# Fitting a minibinder to ribosomal protein bS20

A lone tryptophan sits on a helix of bS20, a protein of the bacterial small ribosomal subunit. That helix, its neighbor and the loop between them form the site for a 76-residue minibinder.

Target sequence: MATHKSALKRHRQNLKRRERNRQVKGGIRKGAKRVRMAVEAGDIELAQEWLAITIKRLDKAAEKGVIHKNNAARRKSRLTRLVNQAAAAQAQ

Starting binder: DAEDAYFISRVLSRVIRQLGDHPDPRAMTRMMRELMEVDGVSARTVLGHARRIARERPSVGAEAMVRAAEELVRQA

This is the structural model for those sequences.
Amino acid sequence: MATHKSALKRHRQNLKRRERNRQVKGGIRKGAKRVRMAVEAGDIELAQEWLAITIKRLDKAAEKGVIHKNNAARRKSRLTRLVNQAAAAQAQ
Amino acid sequence: DAEDAYFISRVLSRVIRQLGDHPDPRAMTRMMRELMEVDGVSARTVLGHARRIARERPSVGAEAMVRAAEELVRQA
């Protein structure tokens, strides 16, 4: 009879999973904000660098089930468009 | 870490250049607050970066960035 110990173990594992998911989502948010800050600063090379990093984070998060793949695809599309539009404007 | 420091320094330097002839303390403070929030760094850390930039490449914009960062530290 270890029902109390089993409930505690399950609770600790749930806390670990929530914390891991929070960290993954935090990394995506950080990357997305860095892309936007680089664009605002007019630094397209830096924006492209962080776009690539953030895309990798979005793909991994979708693979691990932290976010839905449709959510990841939409976020990648929006960020890529932002950077491409900024790059086109700077080239003029 | 080193990646965070590089990003902060590069963004601050670019904002200084972008606004250098027409410093905008509000825009500078907004960007510095965003860096603090996103990267989890203190106002004092951002001030350290701003001071280094101003020492390496003195300019009206760099000095304005240092003053904005100093005010941000006072308010924190």

The structures and effects described here are all predictions from a model, with no experiment behind them. Each round makes one substitution in the incumbent, the best binder so far, and is judged against it.

## The binder's contacts along the target helices

Binder D4, in helix 1, forms salt bridges with target K30 and R34. What comes of D to S at position 4?

The substitution is predicted to improve binding and joins the incumbent. S4 hydrogen-bonds to R34, binder E3 gains a salt bridge to that same arginine, and binder R10 settles against target D43. Removing one acid may free R34 to pair with another.

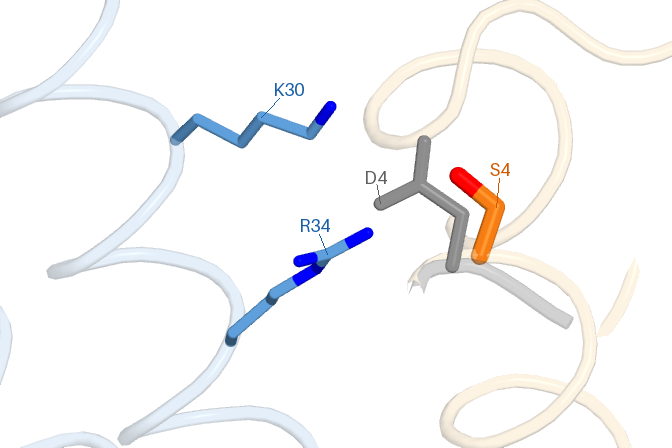
D to S at position 4 beside target K30 and R34, with the old side chain gray, the new one orange and target residues blue. Each close-up shows one of several predicted models, with close polar atoms joined by dashes; the discussion ignores those that don't recur across predictions.

Binder F7 nestles among target R34, M37, L46 and W50. How does F to D at position 7 fare?

The predicted loss is large, and the binder can no longer be placed reliably. This mostly nonpolar pocket probably depends on the fit of the phenyl ring, which a short, charged side chain cannot reproduce.

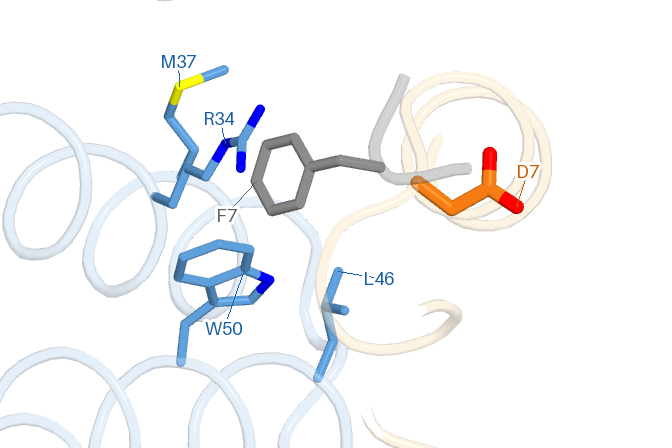
F to D at position 7, overlaid on the earlier pose, with target R34, M37, L46 and W50.

In helix 2, binder E37 makes a salt bridge with target K33. Does E to D at position 37 matter?

Predicted binding stays about level, so the incumbent stands. The shorter acid still reaches K33, which may be all this position needs, and binder D39 adds a bridge to target K30.

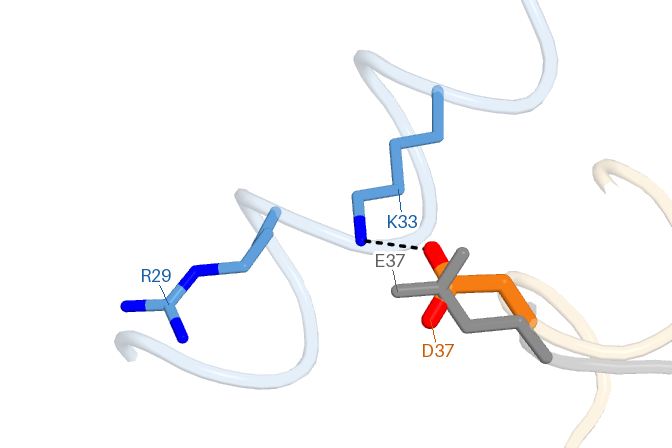
E to D at position 37, near target R29 and K33.

Binder V11 only grazes target A41 and L46. What follows from V to Q at position 11?

The modelled interaction gets weaker. Q11 lies against target M37 and hydrogen-bonds to its backbone. Binder Q18 gains contacts with target E40 and A41, while binder M31 loses E40. Burying a polar amide may cost more than the new bonds repay.

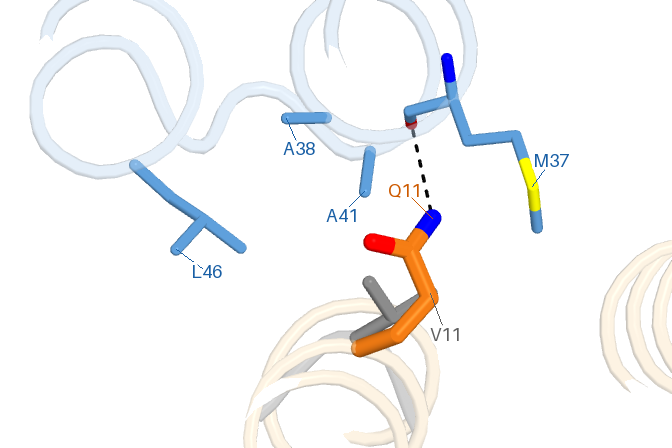
V to Q at position 11, with target M37, A38, A41 and L46.

## The charged flanks

Binder R10 rests on target D43 and L46 and forms salt bridges with D43 and E45. What does R to Y at position 10 do?

It is computed to be strongly unfavorable, with no dependable bound arrangement. The likely cause is that neutral tyrosine cannot offset the two target acids.

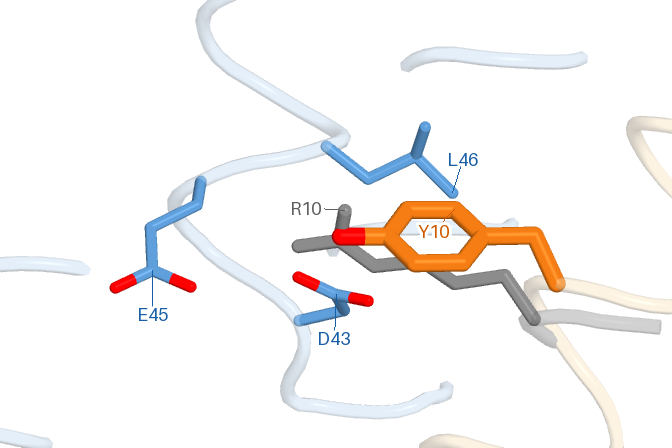
R to Y at position 10, with target D43, E45 and L46.

Across the site, binder D39 pairs with target R34. How about D to W at position 39?

Predicted binding falls sharply, and the model cannot settle on a placement. A bulky, uncharged ring presumably makes a poor partner for this basic patch.

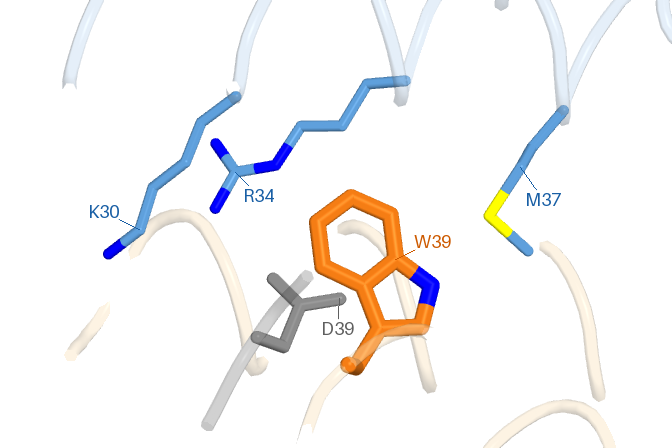
D to W at position 39, with target K30, R34 and M37.

Starting from the same salt bridge to target R34, what does D to E at position 39 bring?

It brings a predicted gain and is carried forward. Binder E39 bridges both target K30 and R34, probably because one more methylene lets the carboxylate reach between them.

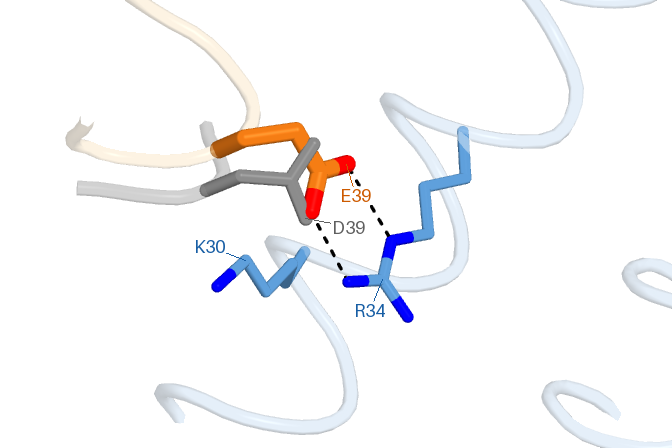
D to E at position 39, with target K30 and R34.

Binder Y6 brushes target L46 and E49. What happens with Y to R at position 6?

The modelled interaction is essentially unchanged, and tyrosine stays. R6 finds no lasting partner, and binder R10 stops packing against target D43. A nearby acid is evidently no guarantee of a salt bridge.

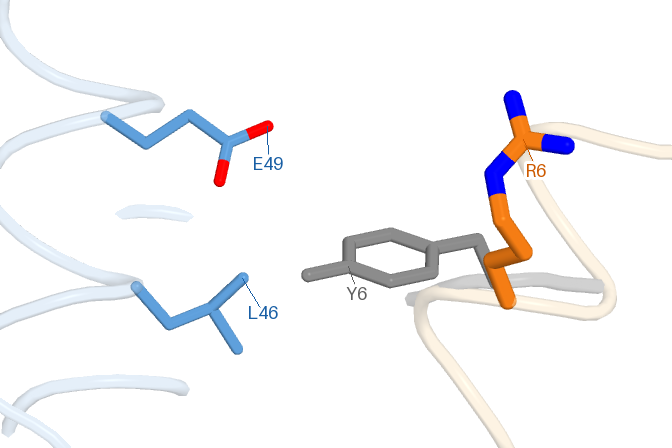
Y to R at position 6, near target L46 and E49.

Binder A27 has no consistent contact with the target. Does A to R at position 27 make a difference?

The computed effect is neutral, leaving the incumbent in place. R27 hydrogen-bonds to the backbone of target E40, and binder R14 gains a salt bridge with target D43. Such peripheral bonds may do little more than replace bonds to water.

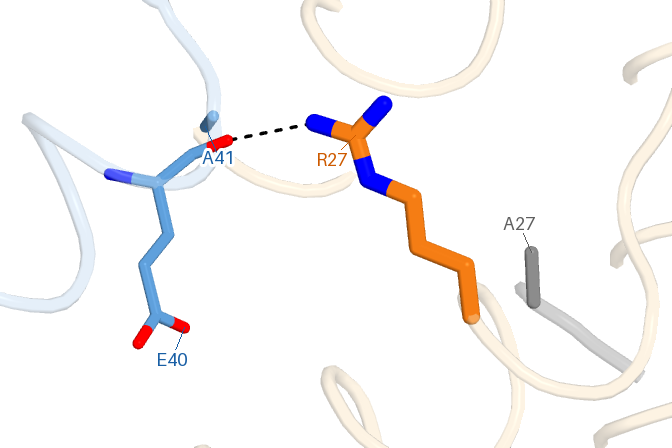
A to R at position 27, near target E40 and A41.

Binder E39 now spans target K30 and R34. Where does E to L at position 39 lead?

A large predicted loss follows. The binder adopts a different pose, with L39 against target I53. Taken together, the variants here suggest that a negative charge helps hold helix 2 in register.

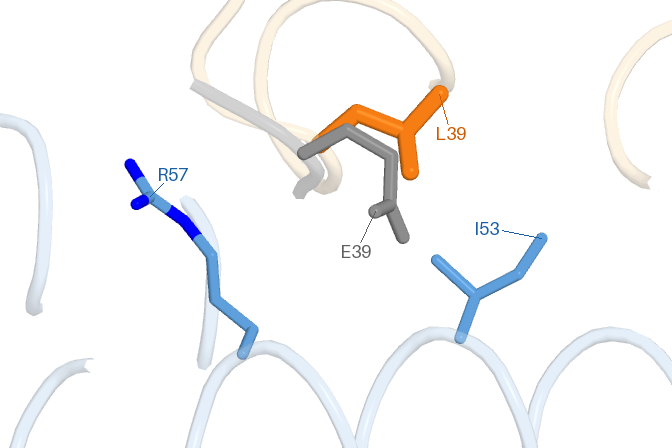
E to L at position 39, with the old binder overlaid on the new pose, near target I53 and R57.

## Around target M37 and the loop

Binder V38 leans on target K33 and M37. How does the interface respond to V to Q at position 38?

This substitution is predicted to impair binding. Q38 keeps both contacts and adds target R34, while binder Q18 bonds to the backbone of target A41. Despite the additions, compact, nonpolar valine probably suits the methionine's surroundings better than an amide does.

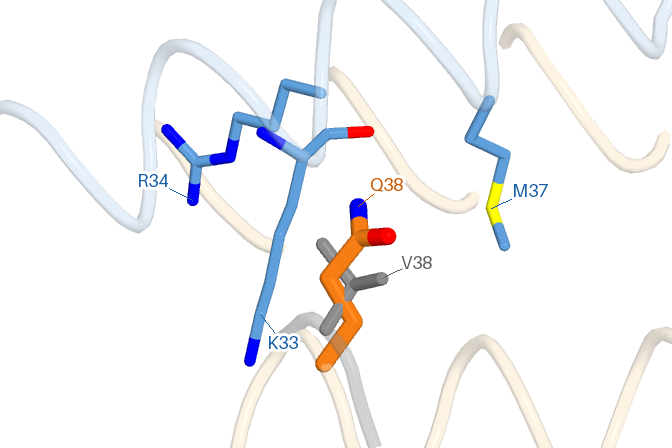
V to Q at position 38, with target K33, R34 and M37.

Binder E34 touches target M37 and lies near the like charge of target E40. What is the effect of E to N at position 34?

Predicted binding hardly moves, and glutamate remains. N34 still touches M37, and binder V15 and Q18 pick up contacts with target A41. The repulsion was perhaps mild to begin with.

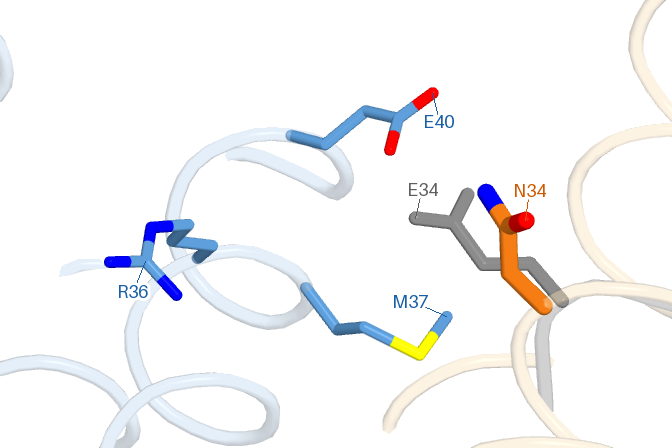
E to N at position 34, with target R36, M37 and E40.

Binder R14 lies across target A41, G42 and D43, hydrogen-bonding to the G42 backbone. What results from R to G at position 14?

The modelled interaction gets stronger, and this variant becomes the incumbent. G14 only skims A41, but binder V15 now packs there and binder Q18 bonds to the backbone of target E40. Binder R10 gives up its packing on target D43 and its bridge to E45. Removing bulk may let helix 1 sit closer to the loop, although the contacts alone do not explain the gain.

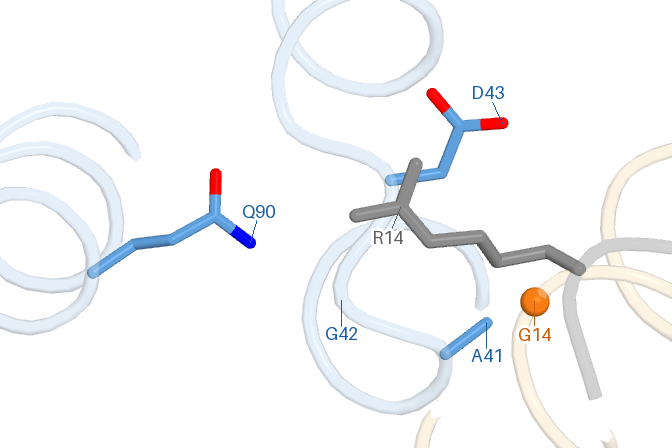
R to G at position 14, with target A41, G42 and D43.

Binder E34 still sits against target M37 and close to E40. How does E to M at position 34 compare?

Neither gain nor loss is predicted, so it is not kept. M34 touches M37 just as glutamate and asparagine do, suggesting a contact that tolerates varied chemistry.

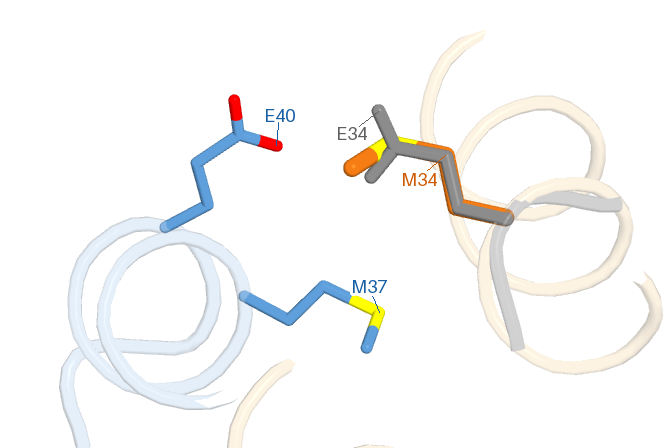
E to M at position 34, with target M37 and E40.

Binder Q18 hydrogen-bonds to the backbone of target E40. What changes with Q to R at position 18?

Computed binding is much the same, and glutamine stays. R18 makes the same bond, so either donor seems to serve.

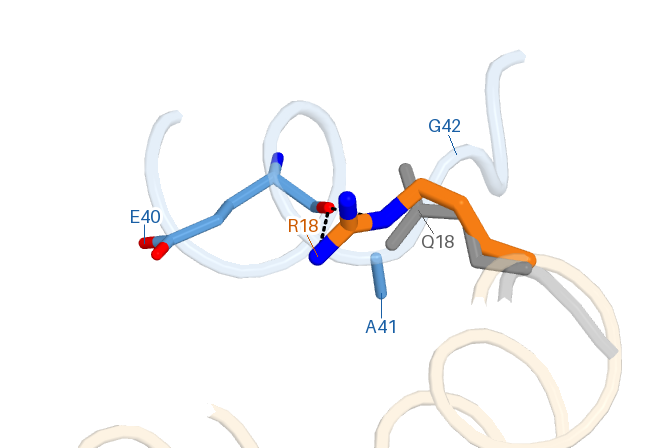
Q to R at position 18, with target E40, A41 and G42.

Binder A27 remains without a regular partner. What about A to F at position 27?

The variant ties with the incumbent in predicted binding and is set aside. F27 scarcely reaches target E40, probably lying too far out to bury much surface.

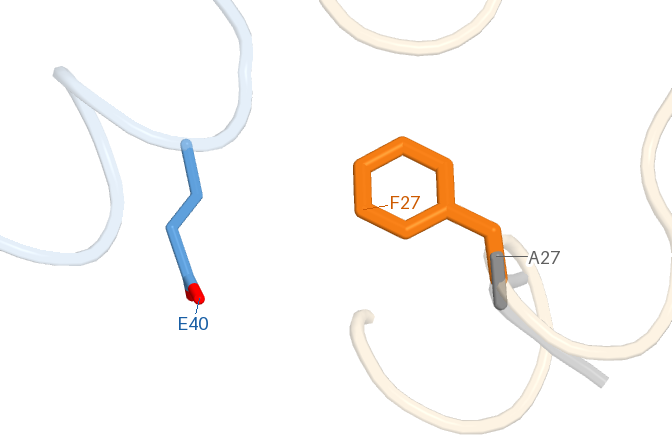
A to F at position 27, near target E40.

Binder R17 makes glancing contact with target D43. Does R to Y at position 17 shift the balance?

The modelled interaction holds steady, as does the incumbent. Y17 has no persistent target contact, which suggests the arginine contributes little there.

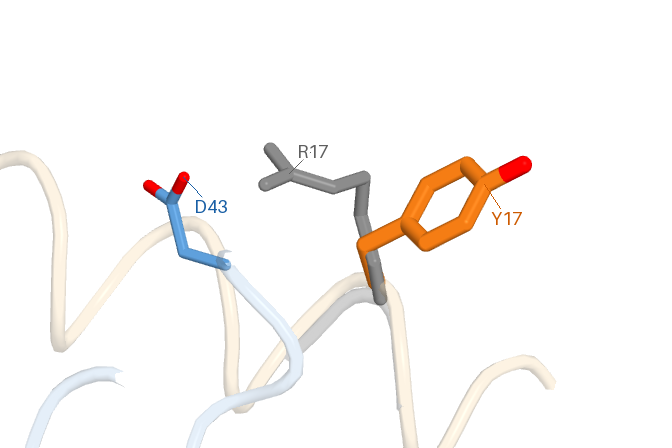
R to Y at position 17, near target D43.

## The nonpolar center

Binder F7 occupies the pocket lined by target R34, M37, L46 and W50. How does F to W at position 7 turn out?

It is predicted to impair binding severely. W7 keeps R34, L46 and W50 but loses M37, and binder S4 loses its hydrogen bond to R34. The larger ring probably cannot seat as phenylalanine does, so shape seems to matter along with aromatic character.

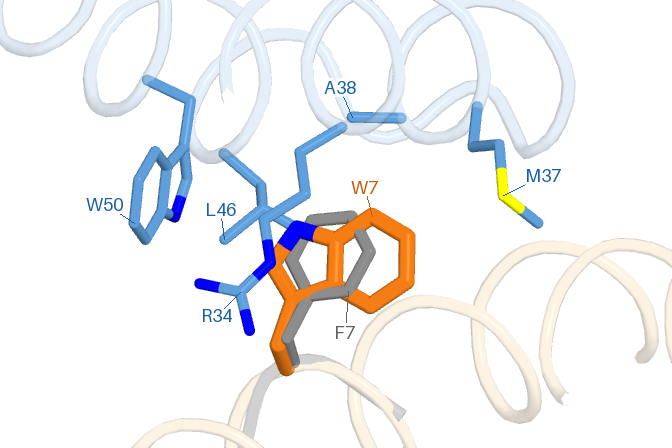
F to W at position 7, with target R34, M37, L46 and W50.

Binder M31 presses against target M37 and E40. What does M to F at position 31 yield?

There is no appreciable predicted change, and methionine is retained. F31 keeps both contacts and binder V11 meets target A41, while binder S4 loses its bond to target R34. These small shifts may cancel.

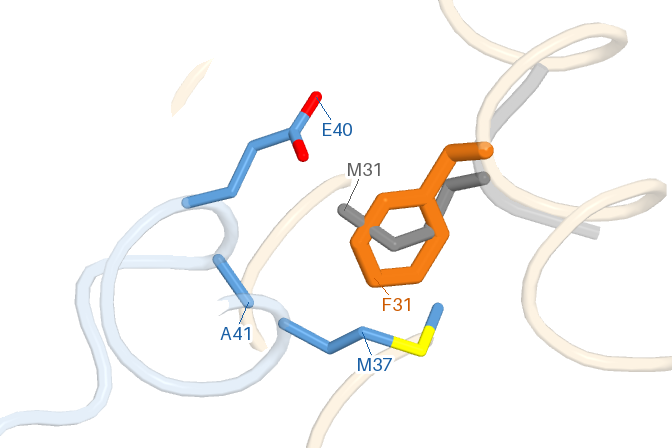
M to F at position 31, with target M37, E40 and A41.

## The whole interface

The best design combines D to S at position 4, R to G at position 14 and D to E at position 39, and its predicted binding is far better than that of the starting binder.

Final binder: DAESAYFISRVLSGVIRQLGDHPDPRAMTRMMRELMEVEGVSARTVLGHARRIARERPSVGAEAMVRAAEELVRQA

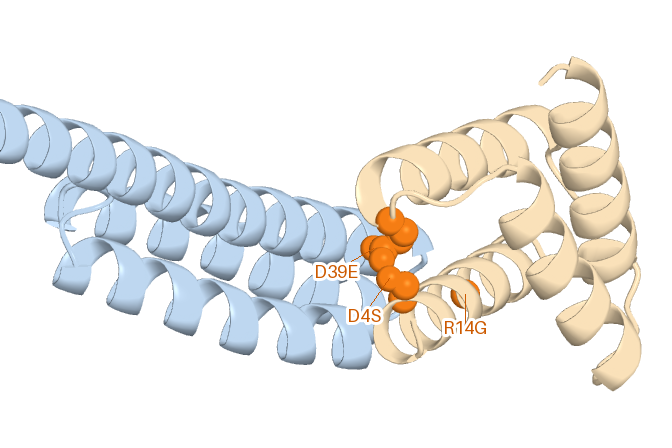
The final complex, with the target pale blue, the binder pale orange and side chains that differ from the start shown as orange spheres.

The predictions favor a closely fitted nonpolar center between two charged flanks. Phenylalanine at binder position 7 fills the pocket beside target W50, while binder M31, L35 and V38 surround target M37. On one flank, position 39 needs an acid, preferably glutamate, for target K30 and R34, supported by binder E3 and a small, neutral serine at position 4. On the other, arginine at position 10 answers target D43.

Beside the target loop, the predictions prefer glycine to arginine at position 14, with binder V15 against target A41 and a hydrogen-bond donor at position 18. Binder positions 6, 17, 27, 31, 34 and 37 tolerate the alternatives tried. The models argue against swapping the ring at position 7 for an acid or a larger ring, trading the charges at 10 and 39 for uncharged bulk, and putting polar glutamine in place of the valines at 11 and 38.